User: How can a binder satisfy both the backbone hydrogen-bonding groups and the greasy side chains of a site fringed with charges? The target is GDP-fucose protein O-fucosyltransferase 1 from Geodia barretti.

Target sequence: MYLQEKACERAVGMQSFMESDQCLEDVPGATITQEMCLQTHEQIARRVKTLADSTDIHHVFIASDVDPRLSYIKKKLGPSMNVHYLNPSDAPLDLAVMGRADYFIGNCVSSFTAFVKRERDIHHRPTEFFGFEDAVLPKKNRERTEL

Starting minibinder, 83 residues: QLSWDEIADYFFARYKGKPDDKLIAVRPGRPSGDLRHFIKEFKSFAKDFPEEDVERLKKLFEDYIKSLGGSDSPELLALLDEI

Structure prediction before any mutation:
């Protein structure tokens, strides 16, 4: 955690870091933000709540190999949300759940996210990322380079 | 042996309360995003899946590693070949 936090702090403002092309290649001029790289527990809860409220979904699975502060997340999401976490973690089960979930929110720089996104794209399932507030809104403010 | 989709469906049934319930999955940041660790975990479960599914996943990993073009790509491809 500590080493990852320092790496993310140095990556802020860079055009590329680790696997970030998966989320940034379609956004001209975009750079790494702290939230794209390493989310606080409040950022996780807020992003999940926004998507859950807009879709009326009441089940959330958190794929993490460290304690995501489950009690904090449950408190922030409220009693109507069923929050799930596999402990101990099991990467094959995590990957299967992430690939088949109705919605998936991934870490922009993570190779796990990149693998899951490729699988979801094959099946036309959406992939969203932390650090993008317009995930449930039309992308009318985004531009694509044609060529 | 169970296919990738059958494992996901089984796991969804465990985490969904009703047949029509939907699920949001999230992958937050972690201390390490080491692709080497990911390949080793894939190796540990590959024997429990049909050979066709394993070869499909190996191809996906291979293409991904090559697209990265990192200096450790030969090492990662060698680890993948052990599967």
């Amino acid at each position: 955690m500590y080493l990852q936090e320092k790496a993310c702090e140095r990556a802020v403002g860079m055009q590329s870091f680790m696997e970030s092309d998966q989320c940034l290649e379609d956004v001209p001029g975009a750079t790494i933000t702290q939230e794209m790289c390493l989310q606080t527990h409040e950022q996780i809860a807020r992003r999940v709540k926004t998507l859950a409220d807009s879709t009326d979904i009441h089940h959330v699975f958190i794929a993490s190999d460290v304690d995501p502060r489950l009690s904090y997340i449950k408190k922030k999401l409220g009693p109507s949300m069923n929050v799930h976490y596999l402990n101990p973690s099991d990467a094959p089960l995590d990957l299967a759940v992430m690939g088949r979930a109705d919605y998936f929110i991934g870490n922009c720089v993570s190779s796990f996210t990149a693998f899951v996104k490729r699988e979801r794209d094959i099946h036309h399932r959406p992939t969203e990322f932390f650090g993008f507030e317009d995930a449930v809104l039309p992308k009318k403010n985004r531009e694509r380079t044609e060529l | 042996q169970l296919s990738w989709d059958e494992i996901a469906d089984y796991f969804f049934a465990r985490y969904k309360g009703k047949p029509d319930d939907k699920l949001i999955a999230v992958r937050p940041g972690r201390p390490s995003g080491d692709l080497r660790h990911f390949i080793k975990e894939f190796k540990s479960f590959a024997k429990d899946f049909p050979e066709e599914d394993v070869e499909r996943l190996k191809k996906l990993f291979e293409d991904y590693i090559k697209s990265l073009g990192g200096s450790d790509s030969p090492e990662l491809l060698a680890l993948l070949d052990e599967i």

Model: This binder pairs a strand with two target strands and rests three helices on the surrounding surface. All structures and binding effects here come from computation, not experiment.

User: In the binder, Arg27 hydrogen-bonds to target Ala63 and touches target Met98, Phe104 and Phe112, Phe45 meets target Pro92, and Arg56 forms a salt bridge with target Glu119. How does Arg27Ser with Phe45Trp and Arg56Gln look?

Model: Unremarkable, with predicted binding about unchanged. The binder shifts and loses that bridge, while Trp45 still meets target Pro92. Ser27 keeps target Phe104 and its backbone pairing, which may cushion the lost packing.

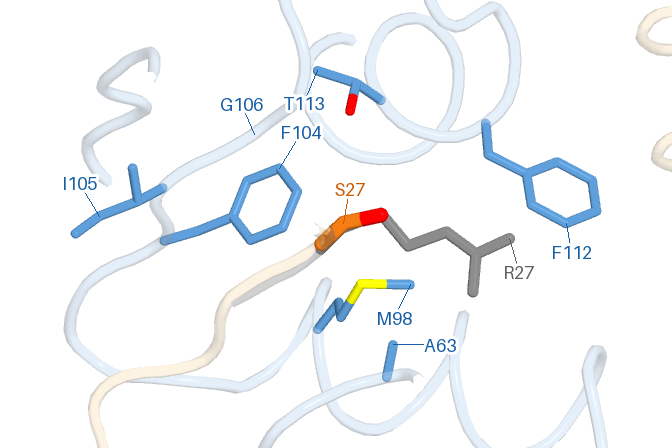
Arg27Ser beside target Met98, Phe104 and Phe112, with the old side chain gray, the new one orange and target residues blue. Each close-up shows one of several predicted models, with close polar atoms joined by dashes; some don't hold up in repeat predictions, and the text doesn't count them.

User: Explain how Lys22Tyr, Val26Asn, Pro31Gln and Phe45Val change predicted binding. On the target, the old residues respectively touch Ile57 and Asp102; Ile62, Ile105 and Phe130; Gln4 and Asp65, faintly; and Pro92.

Model: They erode predicted binding, and no reliable pose emerges. Polar asparagine in valine's greasy surroundings is one plausible cause.

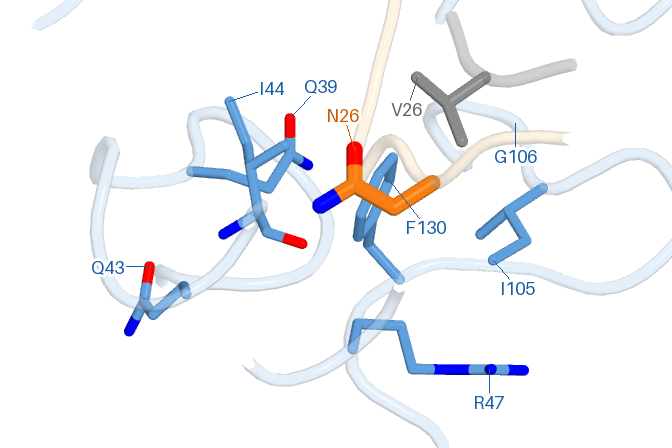
Val26Asn, overlaid on the earlier pose, near target Ile44, Ile105 and Phe130.

User: Is the Tyr15Val, Asp21Tyr, Arg27Val and Gly33Glu variant predicted to bind worse? Binder Tyr15 lies against target Phe61 and His84, Asp21 bonds to target His59, Arg27 reaches target Met98, and Gly33 has no stable partner.

Model: Yes, worse, by prediction, with an uncertain placement. Since position 27 tolerates serine in another variant, the other mutations or valine's branched shape may be responsible.

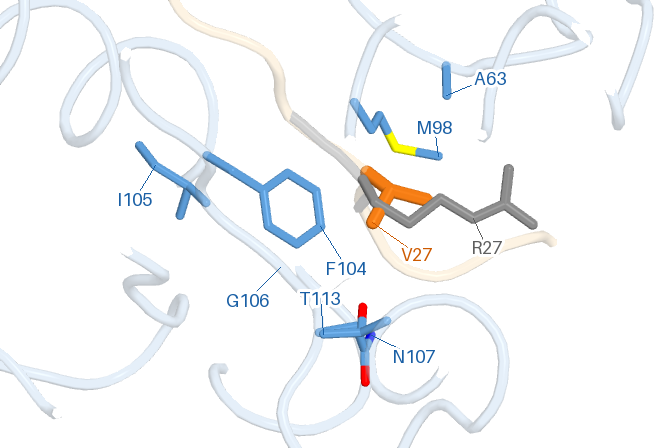
Arg27Val near target Ala63, Met98 and Phe104.

User: Is the Trp4Met, Leu23Met, Ala25Asn and Phe38Val variant expected to hold the target more firmly? The old residues' target partners include, respectively, Leu95 and Ala96; Val60 and Phe61; Met98; and Leu95 and Phe112.

Model: No, less firmly in the prediction, which settles on no dependable pose. Smaller helix side chains and a polar group on the strand could both weaken hydrophobic packing.

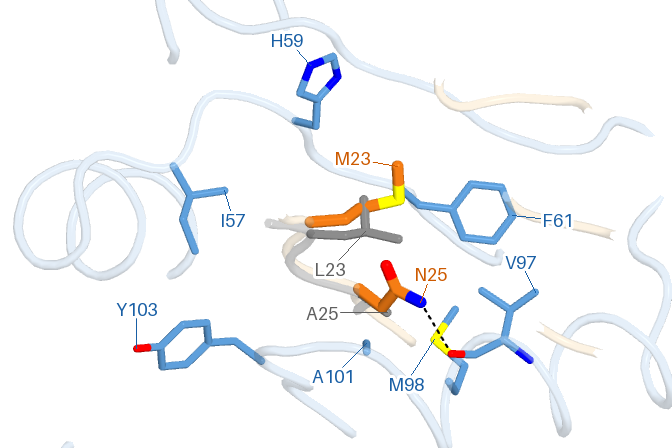
Leu23Met and Ala25Asn near target Phe61, Met98 and Tyr103.

User: How do Phe11Gln, Phe45Leu, Asp63Pro and Tyr64Thr look? Binder Phe11 touches target Phe61, Leu93 and Val97, Phe45 meets target Pro92, Asp63 has no regular partner, and Tyr64 leans on target Arg118.

Model: Computed binding is about unchanged. Gln11 keeps only target Leu93, Leu45 retains target Pro92, and Pro63 grazes target Arg118. Thr64 hydrogen-bonds to that arginine and touches target Ser111 and Phe115, perhaps offsetting the losses.

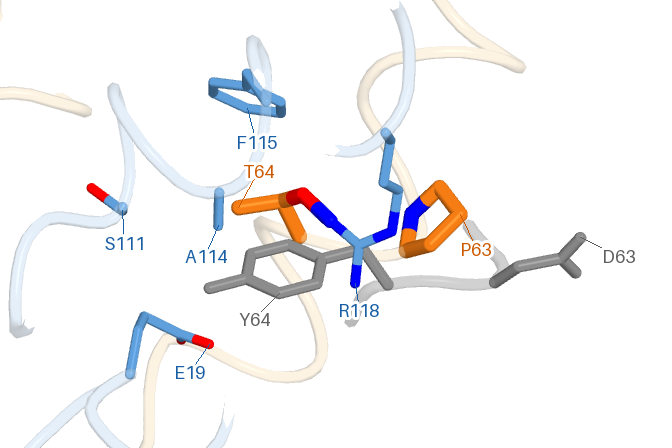
Tyr64Thr and Asp63Pro near target Ser111, Phe115 and Arg118.

User: Briefly, what do Phe38His, Arg56Lys and Leu60Ala do? Binder Phe38 covers target Leu95 and Phe112, Arg56 pairs with target Glu119, and Leu60 touches target Phe115.

Model: They leave predicted binding as is. His38 only brushes target Phe112 and the other two disengage, suggesting that these contacts are dispensable in the starting design.

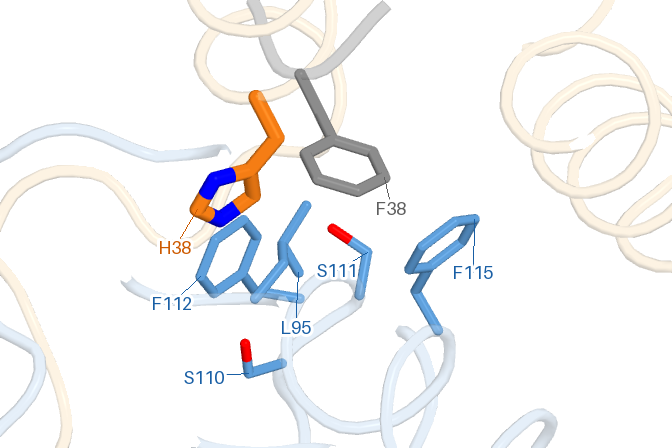
Phe38His near target Leu95, Phe112 and Phe115.

User: Is the Tyr15Phe, Arg27Lys and Phe38Tyr variant expected to bind worse? On the target, the originals touch Phe61 and His84; Ala63, Met98, Phe104 and Phe112; and Leu95 and Phe112.

Model: No, about equally, as modelled. Phe15 adds target Leu86 and Val97, Lys27 preserves arginine's packing, and Tyr38 moves to target Asp65, Ser89 and Ala91. These conservative mutations probably trade comparable interactions.

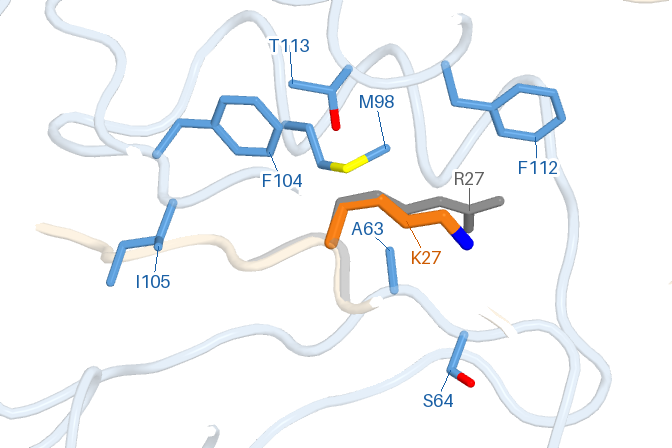
Arg27Lys near target Ala63, Met98 and Phe112.

User: Is the Arg27Phe, Arg30Tyr, Phe45His and Asp63Val variant predicted to grip more firmly than the running best, still the starting design? Binder Arg27 lies against target Met98, Phe104 and Phe112, Arg30 pairs with target Asp65, Phe45 meets target Pro92, and Asp63 lacks a partner.

Model: Yes, more firmly by prediction, and all four carry forward in the new running best. Phe27 occupies arginine's hydrophobic patch. Tyr30 touches target Ala91 and Phe112 and hydrogen-bonds to target Asp94, His45 bonds to target Asp90, and Val63 grazes target Ser111. Rings may suit this partly greasy region better than arginines, though no mutation is isolated.

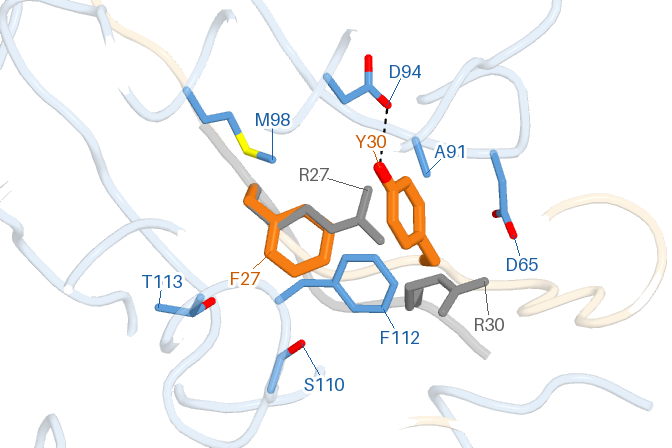
Arg27Phe and Arg30Tyr near target Asp94, Met98 and Phe112.

User: How do Ala8Gln, Gly29Leu, Pro31Leu and Gly33Met look? Binder Ala8 touches target Ala96 and Arg100, Gly29 skims target Asn107, Pro31 pairs with the backbone of target Leu3 and Gln4, and Gly33 bonds to target Asp65.

Model: Poor; predicted binding deteriorates. The binder shifts, Gln8 keeps only target Ala96, and positions 31 and 33 lose their hydrogen bonds, although Leu29 reaches target Cys37 and Leu38. The loop's shape may depend on glycine and proline.

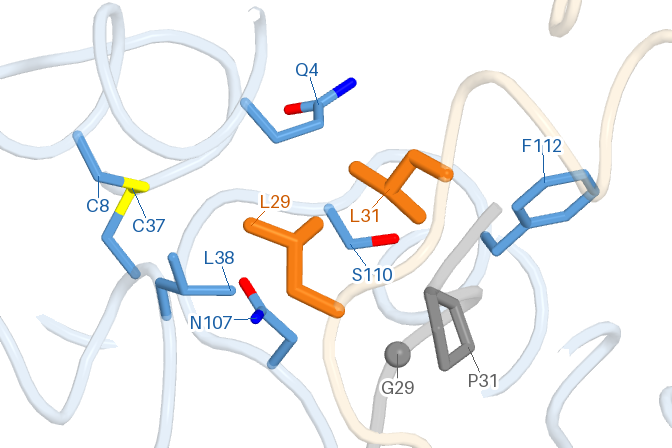
Pro31Leu and Gly29Leu near target Gln4, Cys37 and Leu38, with the old binder overlaid on the new pose.

User: Explain the effect of Trp4Lys, Ala8Arg, Ile24Lys and Leu60Met. Binder Trp4 and Leu60 both touch target Leu95 and Phe115, Ala8 meets target Arg100, and Ile24 sits against target Leu51, Ala52 and Ile57.

Model: They sharply erode computed binding, leaving no trustworthy pose. Lysines in hydrophobic surroundings and an arginine beside target Arg100 are likely liabilities.

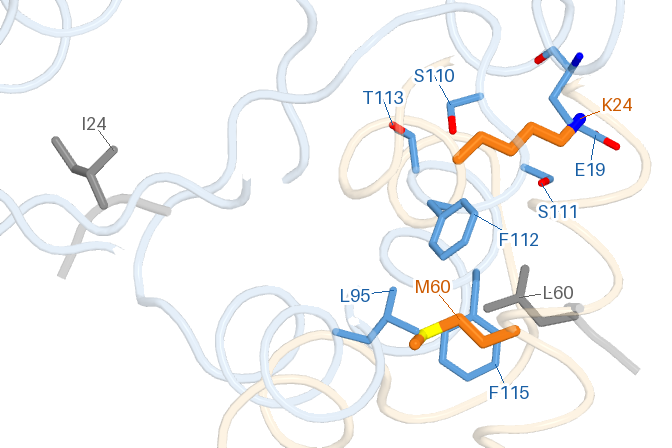
Ile24Lys and Leu60Met, overlaid on the earlier pose, with target Leu95, Phe112 and Phe115.

User: Is the Lys16Thr, Lys22Phe, Val26Phe and Phe38Ile variant predicted to bind worse? On the target, the originals respectively touch His59, faintly; Ile57 and Asp102; Val48 and Phe130; and Asp65.

Model: Yes, far worse in the prediction. Without a credible pose the cause is uncertain, but phenylalanine may overfill the space around binder position 26.

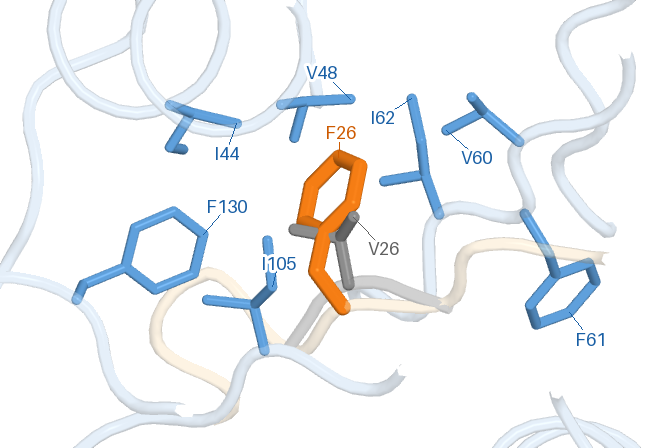
Val26Phe near target Val48, Ile62 and Phe130.

User: I'm curious whether the Lys22Arg, Leu23Pro, Ile24Leu and Tyr64Arg variant is expected to hold more firmly. The old residues' target partners include Ile57 and Asp102; Asp102 and Tyr103, through the backbone; Leu51, Ala52 and Ile57; and Phe112.

Model: No, about as firmly, as modelled. Arg22 approaches the like-charged target Arg100, Pro23 loses the bond to target Tyr103, and Arg64 makes only glancing contacts. Leu24 adds target Val48, Val60 and Tyr103, possibly compensating.

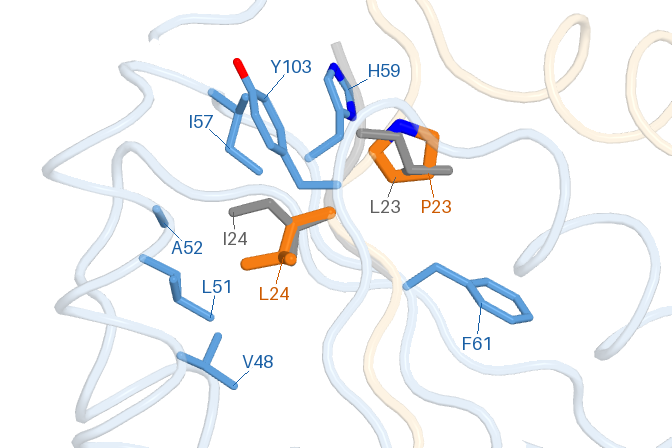
Ile24Leu and Leu23Pro near target Val48, Leu51 and Tyr103.

User: How do Gly17Lys, Pro28Gln and Leu60Asn look? Binder Gly17 bonds to target His59, Pro28 touches target Ile44 and Ile62, and Leu60 contacts target Leu95, Ser111, Phe112 and Phe115.

Model: Poor; binding is expected to weaken. Gln28 gains a bond to target His41, but Lys17 disengages, Asn60 keeps only target Ser111, and binder Phe27 and Pro31 each lose a backbone pairing. The losses apparently outweigh the new bonds.

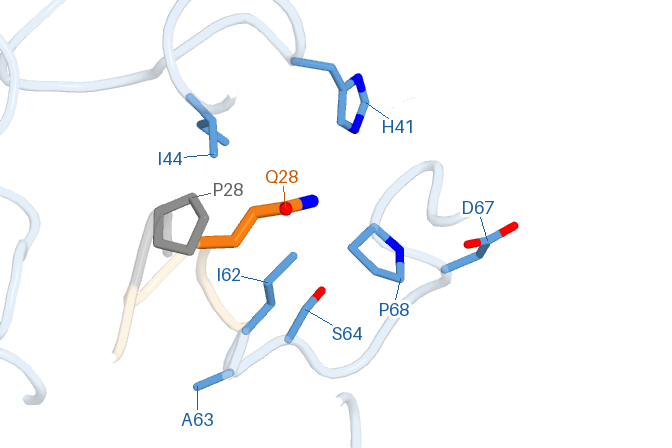
Pro28Gln near target His41, Ile44 and Ile62.

User: What do Asp5Glu, Ala25Ser, Pro31Lys and Leu57Phe do to computed binding? On the target, the originals touch His123, lightly; Met98; Tyr2 and Val66; and Phe115.

Model: They greatly erode predicted binding, and the placement is unresolved. Added polarity at binder position 25 or the loss of proline's rigidity could contribute.

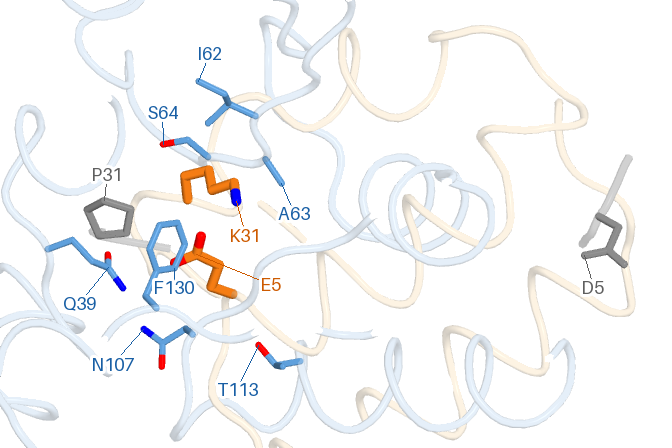
Pro31Lys and Asp5Glu, overlaid on the earlier pose, with target Gln39, Ser64 and Asn107.

User: Is the Phe12Ser, Ile24Tyr and Glu41Lys variant expected to bind worse? Binder Phe12 touches target Arg100 and Ala101, Ile24 meets target Leu51, Ala52 and Ile57, and Glu41 bonds to target Ala91 near target Asp90.

Model: No, far better by prediction, making this the running best. Tyr24 keeps its backbone pairing and adds target Val48, Tyr103, Phe104 and Ile105. Lys41 rests against target Asp90, while Ser12 hardly makes contact. Fuller packing and relief of charge repulsion probably share the credit.

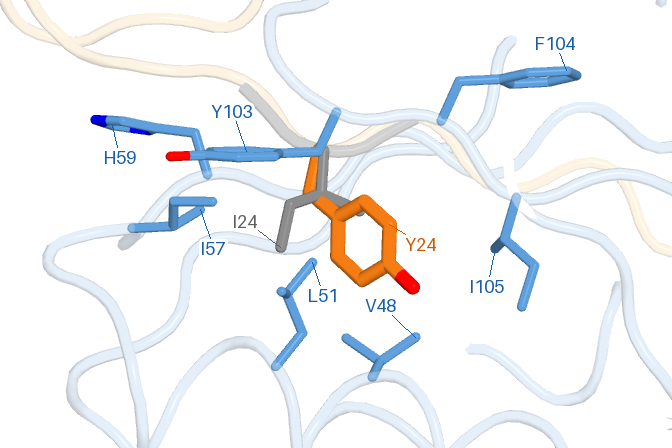
Ile24Tyr near target Val48, Tyr103, Phe104 and Ile105.

User: Is the Tyr24Ile, Pro28Leu, His37Lys and Leu60Asn variant predicted to hold more firmly than the running best? Binder Tyr24 fills that hydrophobic pocket, Pro28 bonds to target Gln4 and Asn107, His37 bonds to target Ser89, and Leu60 covers target Leu95 and Phe115.

Model: No, far less firmly, as computed. The binder shifts, Ile24 retreats to target Leu51, Ala52 and Ile57, and Lys37 and Asn60 lose their partners, although Leu28 reaches target Phe130. This fits a role for Tyr24 without isolating it.

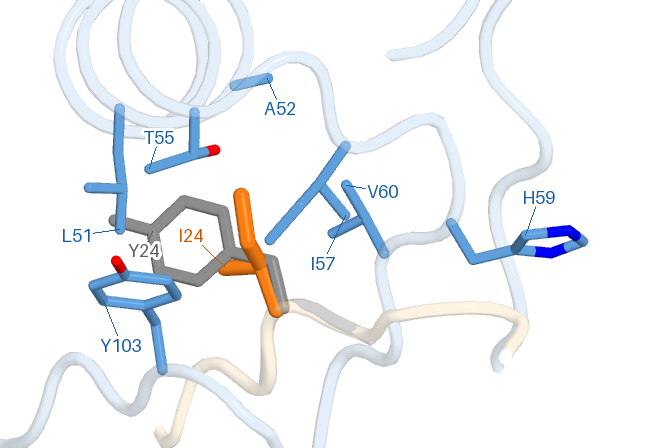
Tyr24Ile near target Leu51, Ile57 and Tyr103.

User: Which design is best overall?

Model: The one combining Arg27Phe, Arg30Tyr, Phe45His and Asp63Val with Phe12Ser, Ile24Tyr and Glu41Lys. It is predicted to bind far better than the start, with a confidently modelled interface.

Final sequence: QLSWDEIADYFSARYKGKPDDKLYAVFPGYPSGDLRHFIKKFKSHAKDFPEEDVERLKKLFEVYIKSLGGSDSPELLALLDEI

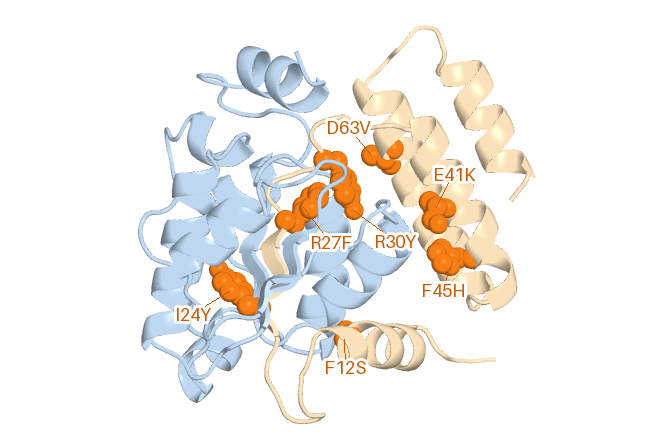
The final complex, with the target pale blue, the binder pale orange and side chains that differ from the start as orange spheres.

User: What does this target want from a binder?

Model: The predictions favor a strand at binder positions 23 to 27 whose backbone pairs with both target strands. Its preferred side chains appear to be aromatic at 24 and 27 and small and nonpolar at 25 and 26, followed by a loop that keeps its prolines and glycines. Around it, binder Tyr30, Lys41 and His45 complement target Asp94 and Asp90, while binder Trp4 and Leu60 cover the patch around target Leu95.

Because the mutations come in groups, each preference is an inference. The predictions argue against charge at binder position 24, polarity at 25 or 26, bulk at 8 or 26, and asparagine at 60 together with the loss of Pro28.